Q: The target is the terminase small subunit of Frigoriglobus tundricola: MALNSRQLRFIAAYLQGLREGTPCATTAYLSAGYRASRESAHASASRLLASEPVQQLVRPAAQAIEAARLQQVRGLEAMRDQIMEQYGSAPVHTE

The starting antibody Fv is: VH: QVQLQESGAEVMKPGASVKISCKATGYTFTDDYIEWMKQRPGGGLEYIGEINPKNGETYYNEKFKGKATFTADTSSNTAYMQLSSLTSEDSAVYYCAREDVTGRYWGQGTTLTVSS VL: DIELTQSPATLSVTPGDSVSLSCRASQSVGSQLHWYQQKSHEPPRLLIKYASQLASGIPSRFSGSGSGTDFTLSINSVETEDFGMYFCGQDYPGPITFGGGTKLEIK

Computed backbone of the complex, before any changes:
């Protein structure tokens, strides 16, 4: 199931938006080279995103992006907990 | 070598229709849209529209709706543009082009002359 | 439709001169502005894609700059094979449009 160059550009643009926390199928659709106004592109962009060839690439990539994000959050939480252990449990001066 | 080969020059009478062909070689025909352009004497370039050869989906510049009709034949790797109800304003060189990640590649052009 | 205005209309130079050609868009096209060369009786040839990226096989004396609405094509040390027409074209969402062209001619 070969993807054409506009489908590949769409996927790349959509995934970039997902990495940045601002995914937008319409924006990705238009940046991929499809010739449409933003209003007329909305339904087509949604349909393209939902299509099986596109989802075969988007779904696993989106999962990997979320997994990487979760690992980063866990790292920051561990760092926060270490800081809280130092400051939040600092001994009260007995003198 | 990637190549778009257009059909030969045409001389037509007003009111007739013409079909210009664009045969693709050197890449997978269904991978890229085929774009169509018009260049009148004096050099101005106009975008007519495009077709996705994979599924036949088309987009027409509003200026050319009703004038141009695109088709594509995946068995012969050939895109077609039909121009209807010809007038002297349709006299021009017509190019097909395709765009991929490396650039935009143009056919050699088809000269259409509409003489009254 | 996004209008592209090229200036000057004609540029007369001697081989070896360096020149700049201007293309101005009626609204932002980001970096989706491309430059083409067209010699007599030939199709356009892509020189610069996405405002500043040199196309394959194009000599390094060609360069492009700009973003948004103002774009420049520069030719450092014009050679005799460089004379001809130069067009900018944009493929931002909506219909593709082209500038009116700049003719580069020998002085």
């Amino acid at each position: 199931m070969a993807l054409n160059s506009r489908q590949l550009r769409f996927i790349a643009a959509y995934l970039q938006g997902l990495r940045e926390g601002t995914p937008c199928a319409t924006t990705a659709y238009l940046s991929a080279g499809y010739r449409a106004s933003r209003e007329s592109a909305h339904a087509s962009a949604s349909r393209l995103l939902a299509s099986e060839p596109v989802q075969q690439l988007v779904r696993p990539a989106a999962q990997a992006i979320e997994a990487a994000r979760l690992q980063q959050v866990r790292g920051l939480e561990a760092m926060r907990d270490q800081i809280m252990e130092q400051y939040g449990s600092a001994p009260v001066h007995t003198e | 070598q990637v190549q778009l080969q257009e059909s030969g020059a045409e001389v037509m009478k007003p009111g007739a229709s013409v079909k210009i062909s664009c045969k693709a070689t050197g890449y997978t025909f269904t991978d890229d849209y085929i774009e169509w352009m018009k260049q009148r004497p004096g050099g101005g370039l106009e975008y007519i529209g495009e077709i996705n050869p994979k599924n036949g989906e088309t987009y027409y510049n509003e200026k050319f709706k009703g004038k141009a009709t695109f088709t594509a034949d995946t068995s012969s790797n050939t895109a077609y543009m039909q121009l209807s109800s010809l007038t002297s304003e349709d006299s021009a060189v017509y190019y097909c082009a395709r765009e991929d990640v490396t650039g935009r590649y143009w056919g050699q052009g088809t000269t259409l002359t509409v003489s009254s | 439709d996004i209008e592209l205005t090229q200036s000057p209309a004609t540029l007369s130079v001697t081989p070896g001169d360096s020149v700049s050609l201007s293309c101005r868009a009626s609204q932002s096209v980001g970096s989706q502005l491309h430059w083409y060369q067209q010699k007599s009786h030939e199709p356009p040839r892509l020189l610069i894609k996405y405002a500043s990226q040199l196309a394959s096989g194009i000599p390094s004396r060609f360069s492009g700059s700009g973003s948004g609405t103002d774009f420049t094509l520069s030719i450092n040390s014009v050679e005799t094979e460089d004379f001809g027409m130069y067009f900018c074209g944009q493929d931002y969402p909506g219909p593709i449009t082209f500038g009116g062209g700049t003719k580069l001619e020998i002085k």

How does it sit?

A: These structures and binding effects all come from computation rather than experiment. Binder residues are marked HC (heavy chain) or LC (light chain), numbered sequentially along each; unmarked residues are the target's. The heavy loops meet the N-terminal stretch and the helix carrying Ser5, Arg6 and Arg9, while CDR-L3 reaches Leu30 and the Arg35 loop.

Q: The first mutant changes HC glutamate 50 to threonine. This CDR-H2 residue salt-bridges Arg6 and lies against Arg35. Is it a worse binder?

A: Yes, it is predicted to bind worse, with no reliable placement. Short, neutral threonine probably leaves those arginines without a charge partner.

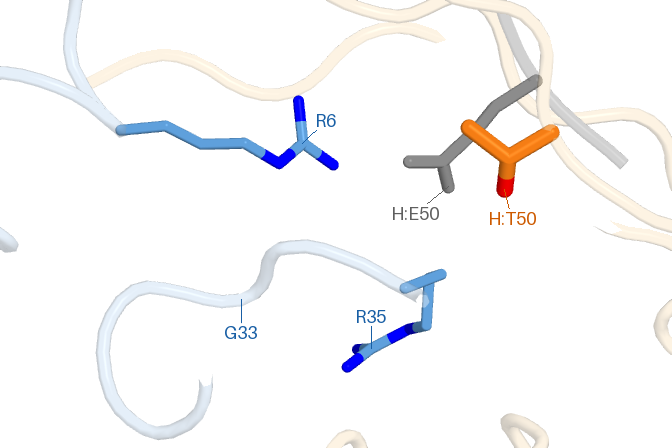
HC glutamate 50 to threonine near Arg6 and Arg35, with the old side chain gray, the new orange and target residues blue. Throughout, dashed lines are the polar contacts of just the one model drawn; the text goes by what most predictions agree on, which may be fewer bonds.

Q: Next come HC threonine 30 to isoleucine, HC tyrosine 59 to arginine and LC glycine 94 to leucine. The threonine grazes Asn4, the tyrosine rests on Arg35, and the glycine's backbone hydrogen-bonds Arg35. True or false: binding weakens.

A: True, as modelled, and the pose is uncertain. An arginine beside Arg35 could repel it, but no substitution is isolated.

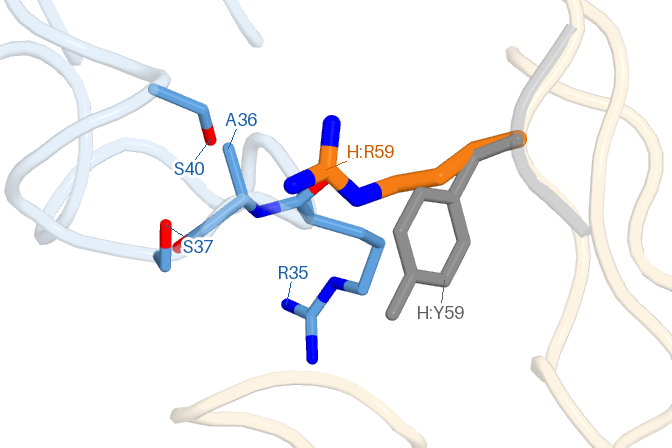
HC tyrosine 59 to arginine near Arg35 and Ala36, overlaid on the earlier pose.

Q: What is expected from HC tyrosine 59 to phenylalanine, at that same Arg35 contact?

A: Essentially no change, so the incumbent, the best design so far, stays. Phenylalanine still rests on Arg35, suggesting the hydroxyl is dispensable.

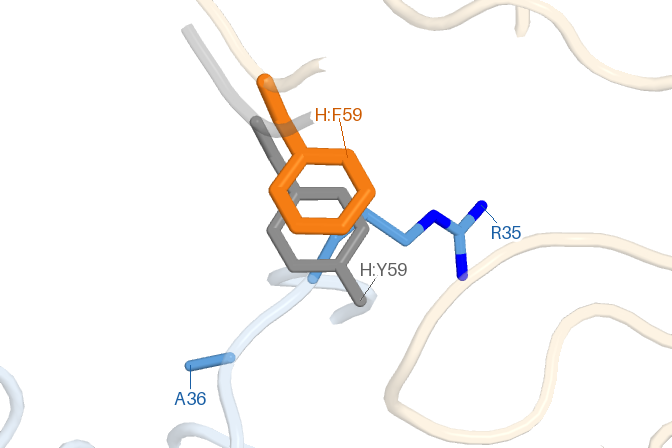
HC tyrosine 59 to phenylalanine beside Arg35 and Ala36.

Q: HC Tyr33, in CDR-H1, lies against Arg6 and Tyr34. A colleague thinks HC tyrosine 33 to aspartate binds more poorly. Does it?

A: The prediction agrees, and yields no dependable pose. A negative charge near Arg6 apparently cannot replace the ring's broad contact.

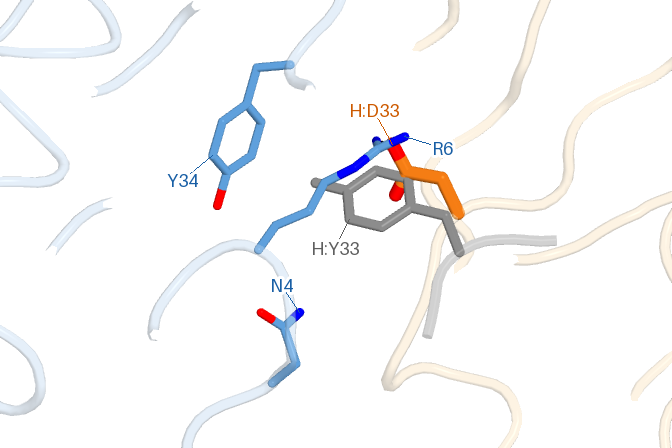
HC tyrosine 33 to aspartate near Arg6 and Tyr34.

Q: Is HC tyrosine 33 to arginine, replacing the same ring, worse than the incumbent?

A: Yes, it is computed to bind worse, again without a settled pose. Since both charges lose, the aromatic surface probably matters.

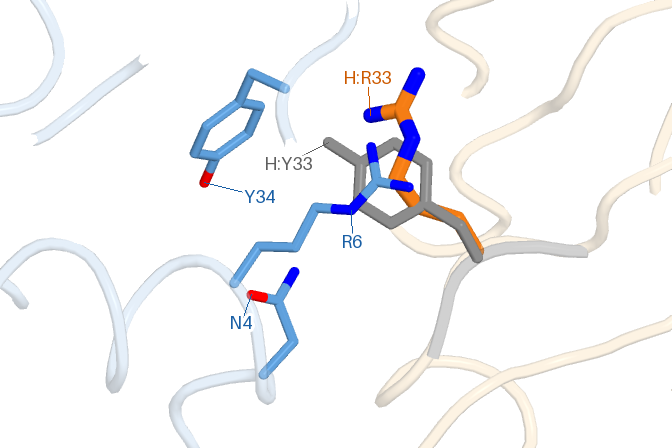
HC tyrosine 33 to arginine near Arg6 and Tyr34, overlaid on the earlier pose.

Q: LC Pro93, in CDR-L3, touches Leu30. True or false: LC proline 93 to tyrosine binds less tightly.

A: False; predicted binding is roughly equal, and the incumbent stays. Tyrosine keeps the Leu30 contact. HC Glu50 gains a salt bridge to Arg35 while LC Tyr92 loses its backbone bond there, perhaps an even trade.

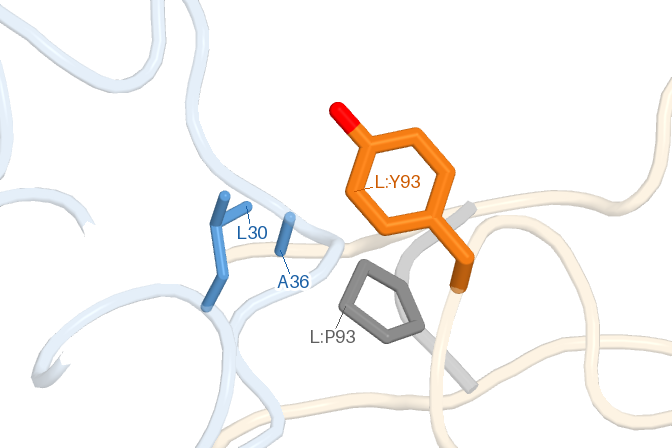
LC proline 93 to tyrosine beside Leu30 and Ala36.

Q: What about HC aspartate 32 to phenylalanine, glutamate 50 to tyrosine and glutamate 57 to alanine together? The first hydrogen-bonds Ser5, the second meets Arg6 and Arg35, and the third has no stable contact.

A: Binding is expected to diminish, and the placement is unreliable. Losing HC Glu50's charge may suffice, though the effects cannot be separated.

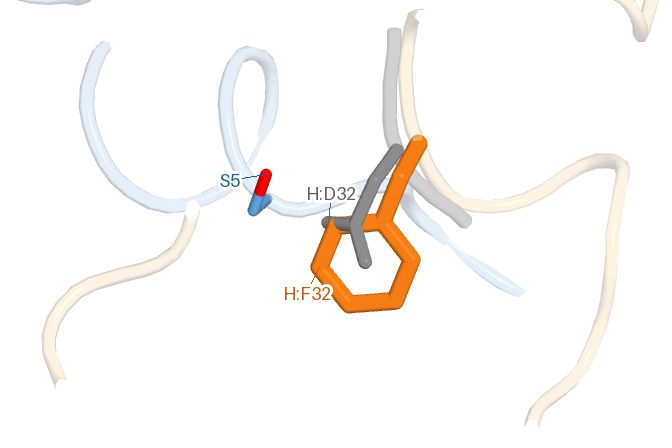
HC aspartate 32 to phenylalanine near Ser5, overlaid on the earlier pose.

Q: HC tyrosine 33 to aspartate returns with LC isoleucine 96 to leucine. The ring meets Arg6 and Tyr34; the isoleucine brushes Arg35. Is my colleague right to expect poorer binding?

A: Yes, in the prediction, with no trustworthy pose. The aspartate already loses alone, so this reveals little about leucine.

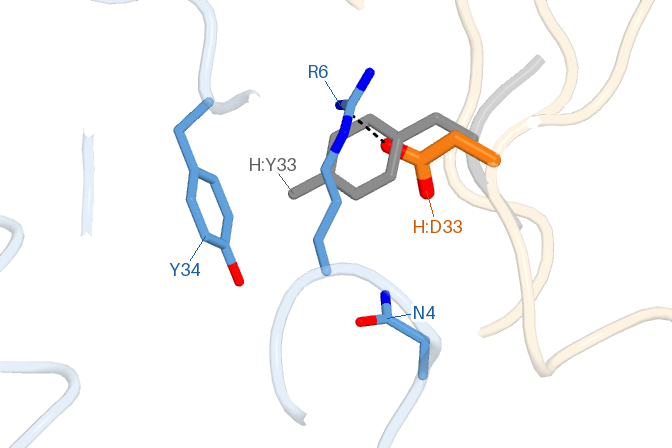
HC tyrosine 33 to aspartate near Asn4, Arg6 and Tyr34.

Q: Now HC glutamate 50 to glutamine, lysine 54 to leucine and glutamate 99 to methionine. These residues bond to Arg6, the Ala2 backbone and Arg9, respectively. A worse binder?

A: Yes, as computed, and its position is uncertain. Removing acids that face arginines is a plausible cause, though blame cannot be apportioned.

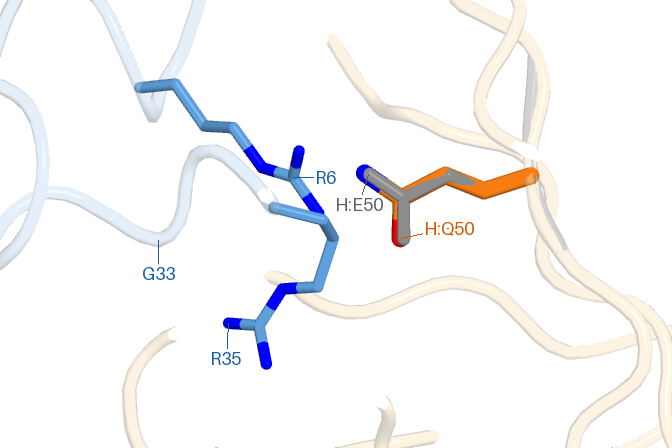
HC glutamate 50 to glutamine near Arg6 and Arg35, overlaid on the earlier pose.

Q: HC aspartate 32 to alanine replaces a side chain hydrogen-bonded to Ser5. True or false: binding loosens.

A: False; it is predicted to tighten, making this the incumbent. Alanine holds no steady contact, but HC Glu99 gains a hydrogen bond to Ser5. Removing one acid may let another take over.

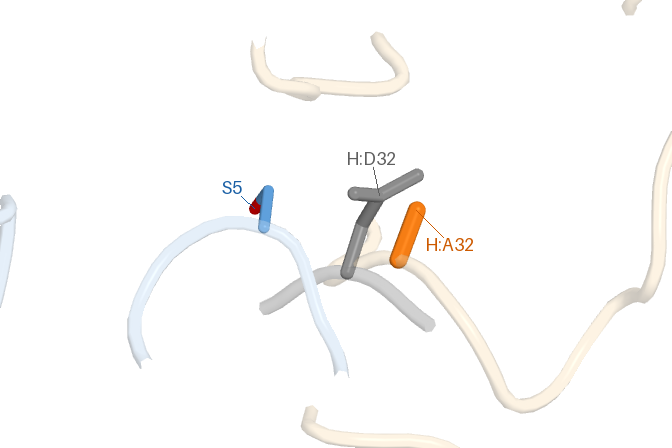
HC aspartate 32 to alanine beside Ser5.

Q: HC Val101, in CDR-H3, nestles against Ser5 and Leu8. What should HC valine 101 to tyrosine do?

A: It is expected to diminish binding. Tyrosine only skims Arg9, and the bonds from HC Glu99 to Ser5 and from HC Asp100's backbone to Arg9 disappear. The ring probably crowds the loop.

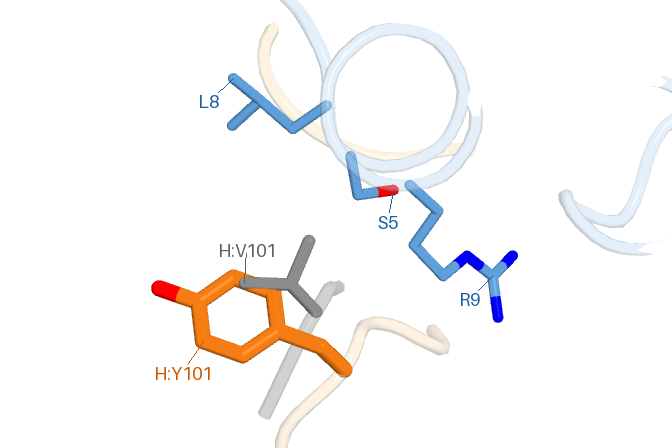
HC valine 101 to tyrosine near Ser5, Leu8 and Arg9.

Q: HC Glu99 now hydrogen-bonds Ser5 and salt-bridges Arg6 and Arg9. Does HC glutamate 99 to aspartate bind more poorly, as my colleague thinks?

A: No, modelled binding is stronger, and it becomes the incumbent. Aspartate gives up the side-chain bond to Ser5 but keeps the backbone bond and the salt bridges, while LC Gln32 gains a bond to Ser31's backbone. The shorter acid may let the Fv seat better.

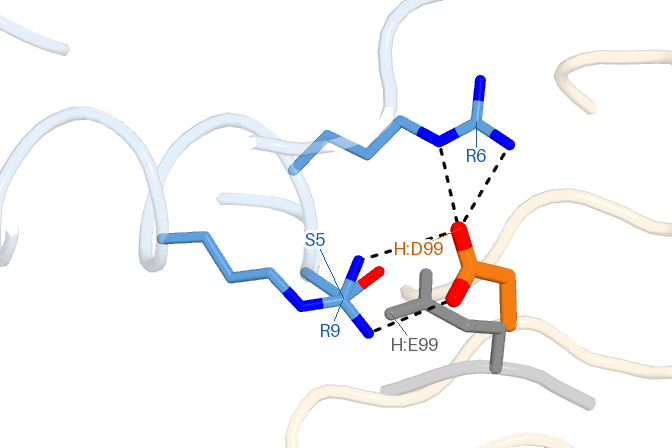
HC glutamate 99 to aspartate among Ser5, Arg6 and Arg9.

Q: Is HC aspartate 99 to serine, at that Arg6 and Arg9 contact, a worse binder?

A: Yes, far worse in the prediction, with no credible pose. Serine is short but uncharged, so the charge appears crucial.

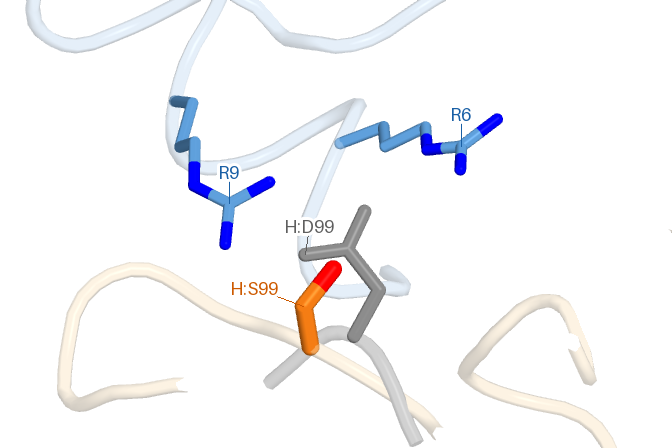
HC aspartate 99 to serine near Arg6 and Arg9, overlaid on the earlier pose.

Q: Consider HC aspartate 100 to glycine, LC glutamine 32 to asparagine and LC proline 93 to methionine. The aspartate's backbone bonds Arg9, the glutamine touches Ser31 and bonds its backbone, and the proline meets Leu30. True or false: binding weakens.

A: False; computed binding improves, and all three carry forward. Glycine and asparagine preserve the old contacts, while methionine extends to Ser37 and Arg38. HC Tyr47 now touches Arg35, LC Tyr92 trades its Arg35 bond for contact with Ser31, and LC Gly94's backbone pairing shifts from Arg35 to Ala36. Wider coverage may help, but no single substitution can be credited.

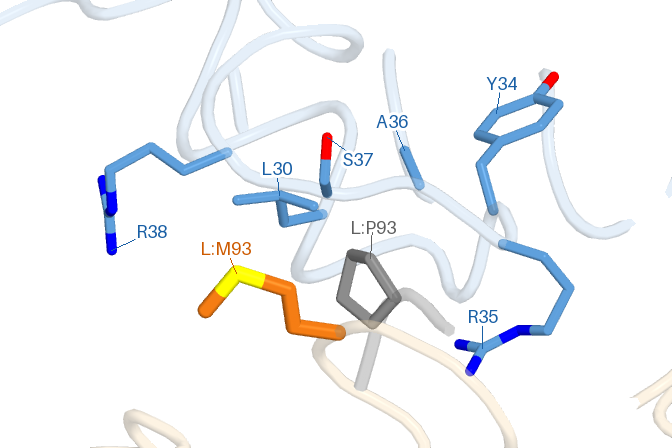
LC proline 93 to methionine near Leu30, Ser37 and Arg38.

Q: What is the expected effect of HC valine 101 to leucine, where valine sits against Ser5?

A: A large drop in predicted binding, with no reliable pose. Taken with tyrosine, this suggests little room beyond valine.

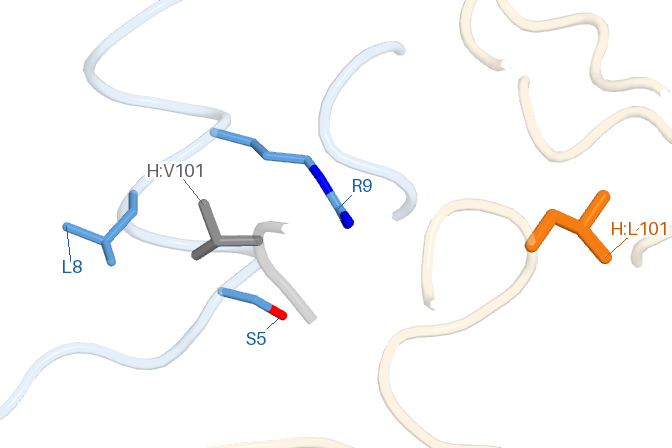
HC valine 101 to leucine near Ser5, Leu8 and Arg9, overlaid on the earlier pose.

Q: Next are HC alanine 32 to aspartate and lysine 54 to glutamine. The alanine grazes Asn4 and Ser5; the lysine bonds Ala2's backbone. My colleague expects poorer binding. Do you?

A: No, it is predicted to bind more strongly and becomes the incumbent. Aspartate bonds Ser5 again, and glutamine keeps Ala2 while adding Asn4. HC Asp31 gains a backbone bond to Ser5 and HC Glu50 a salt bridge to Arg35, though HC Asp99 loses its Ser5 bond. Alanine won earlier, so either the surroundings now suit aspartate or glutamine supplies the gain.

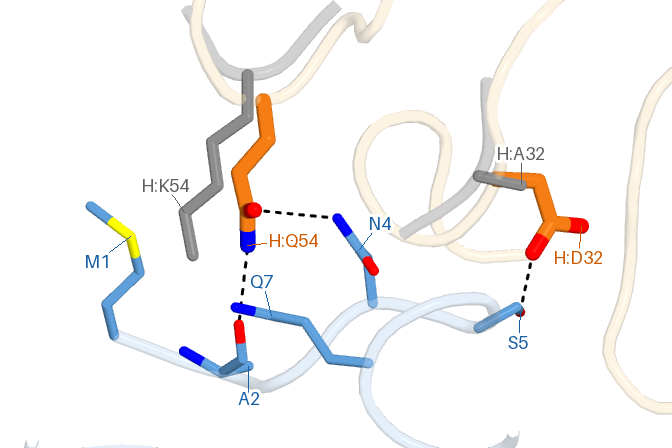
HC lysine 54 to glutamine and alanine 32 to aspartate near Ala2, Asn4 and Ser5.

Q: And HC aspartate 31 to arginine with aspartate 32 to serine? Both hydrogen-bond Ser5, the first through its backbone. Is that worse?

A: Yes, modelled binding is far worse. Arginine keeps the backbone bonds and touches Ala2, but serine scarcely reaches Ser5 and HC Gln54 loses Asn4. A more positive loop probably suits this arginine-rich site poorly, though neither substitution is isolated.

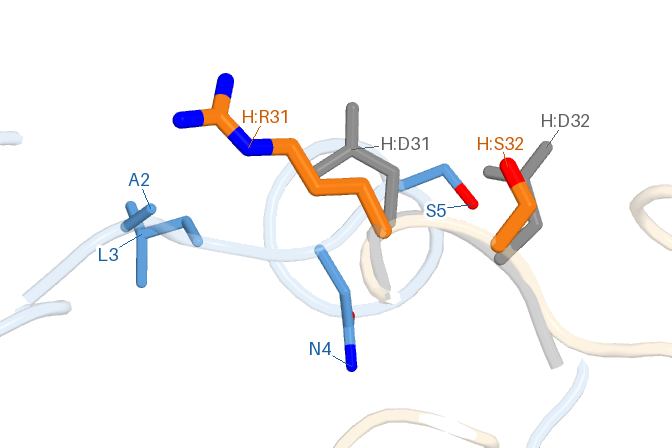
HC aspartate 31 to arginine and aspartate 32 to serine near Ala2, Asn4 and Ser5.

Q: Which design is best overall?

A: The incumbent, with HC Gln54, HC Asp99, HC Gly100, LC Asn32 and LC Met93, and HC Asp32 restored. It has a confidently modelled interface and is predicted to bind far better than the start.

Its sequence is: VH: QVQLQESGAEVMKPGASVKISCKATGYTFTDDYIEWMKQRPGGGLEYIGEINPQNGETYYNEKFKGKATFTADTSSNTAYMQLSSLTSEDSAVYYCARDGVTGRYWGQGTTLTVSS VL: DIELTQSPATLSVTPGDSVSLSCRASQSVGSNLHWYQQKSHEPPRLLIKYASQLASGIPSRFSGSGSGTDFTLSINSVETEDFGMYFCGQDYMGPITFGGGTKLEIK

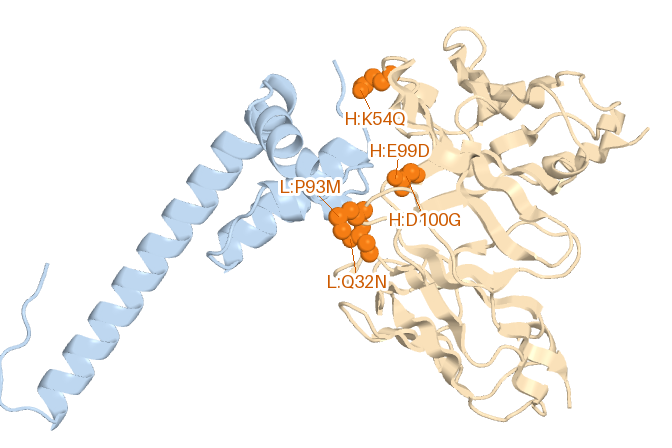
The final complex, with the target pale blue, the binder pale orange and side chains that differ from the start as orange spheres.

Q: What does this target want from a binder?

A: The predictions favor acids facing its arginines: HC Asp99 for Arg6 and Arg9, and HC Glu50 for Arg6 and Arg35, with HC Glu35 also pairing with Arg6. They favor rings at HC Tyr33 and HC Tyr59, and compact HC Val101 against Ser5. The best design also offers hydrogen bonds to the N-terminal stretch through HC Asp31, HC Asp32 and HC Gln54, and to the Arg35 loop through the CDR-L3 backbone, with LC Met93 reaching Ser37 and Arg38. They disfavor neutralizing the acids at HC 50 or 99, putting a charge at HC 33, enlarging HC 101 and, less certainly, adding arginines near this already positive surface.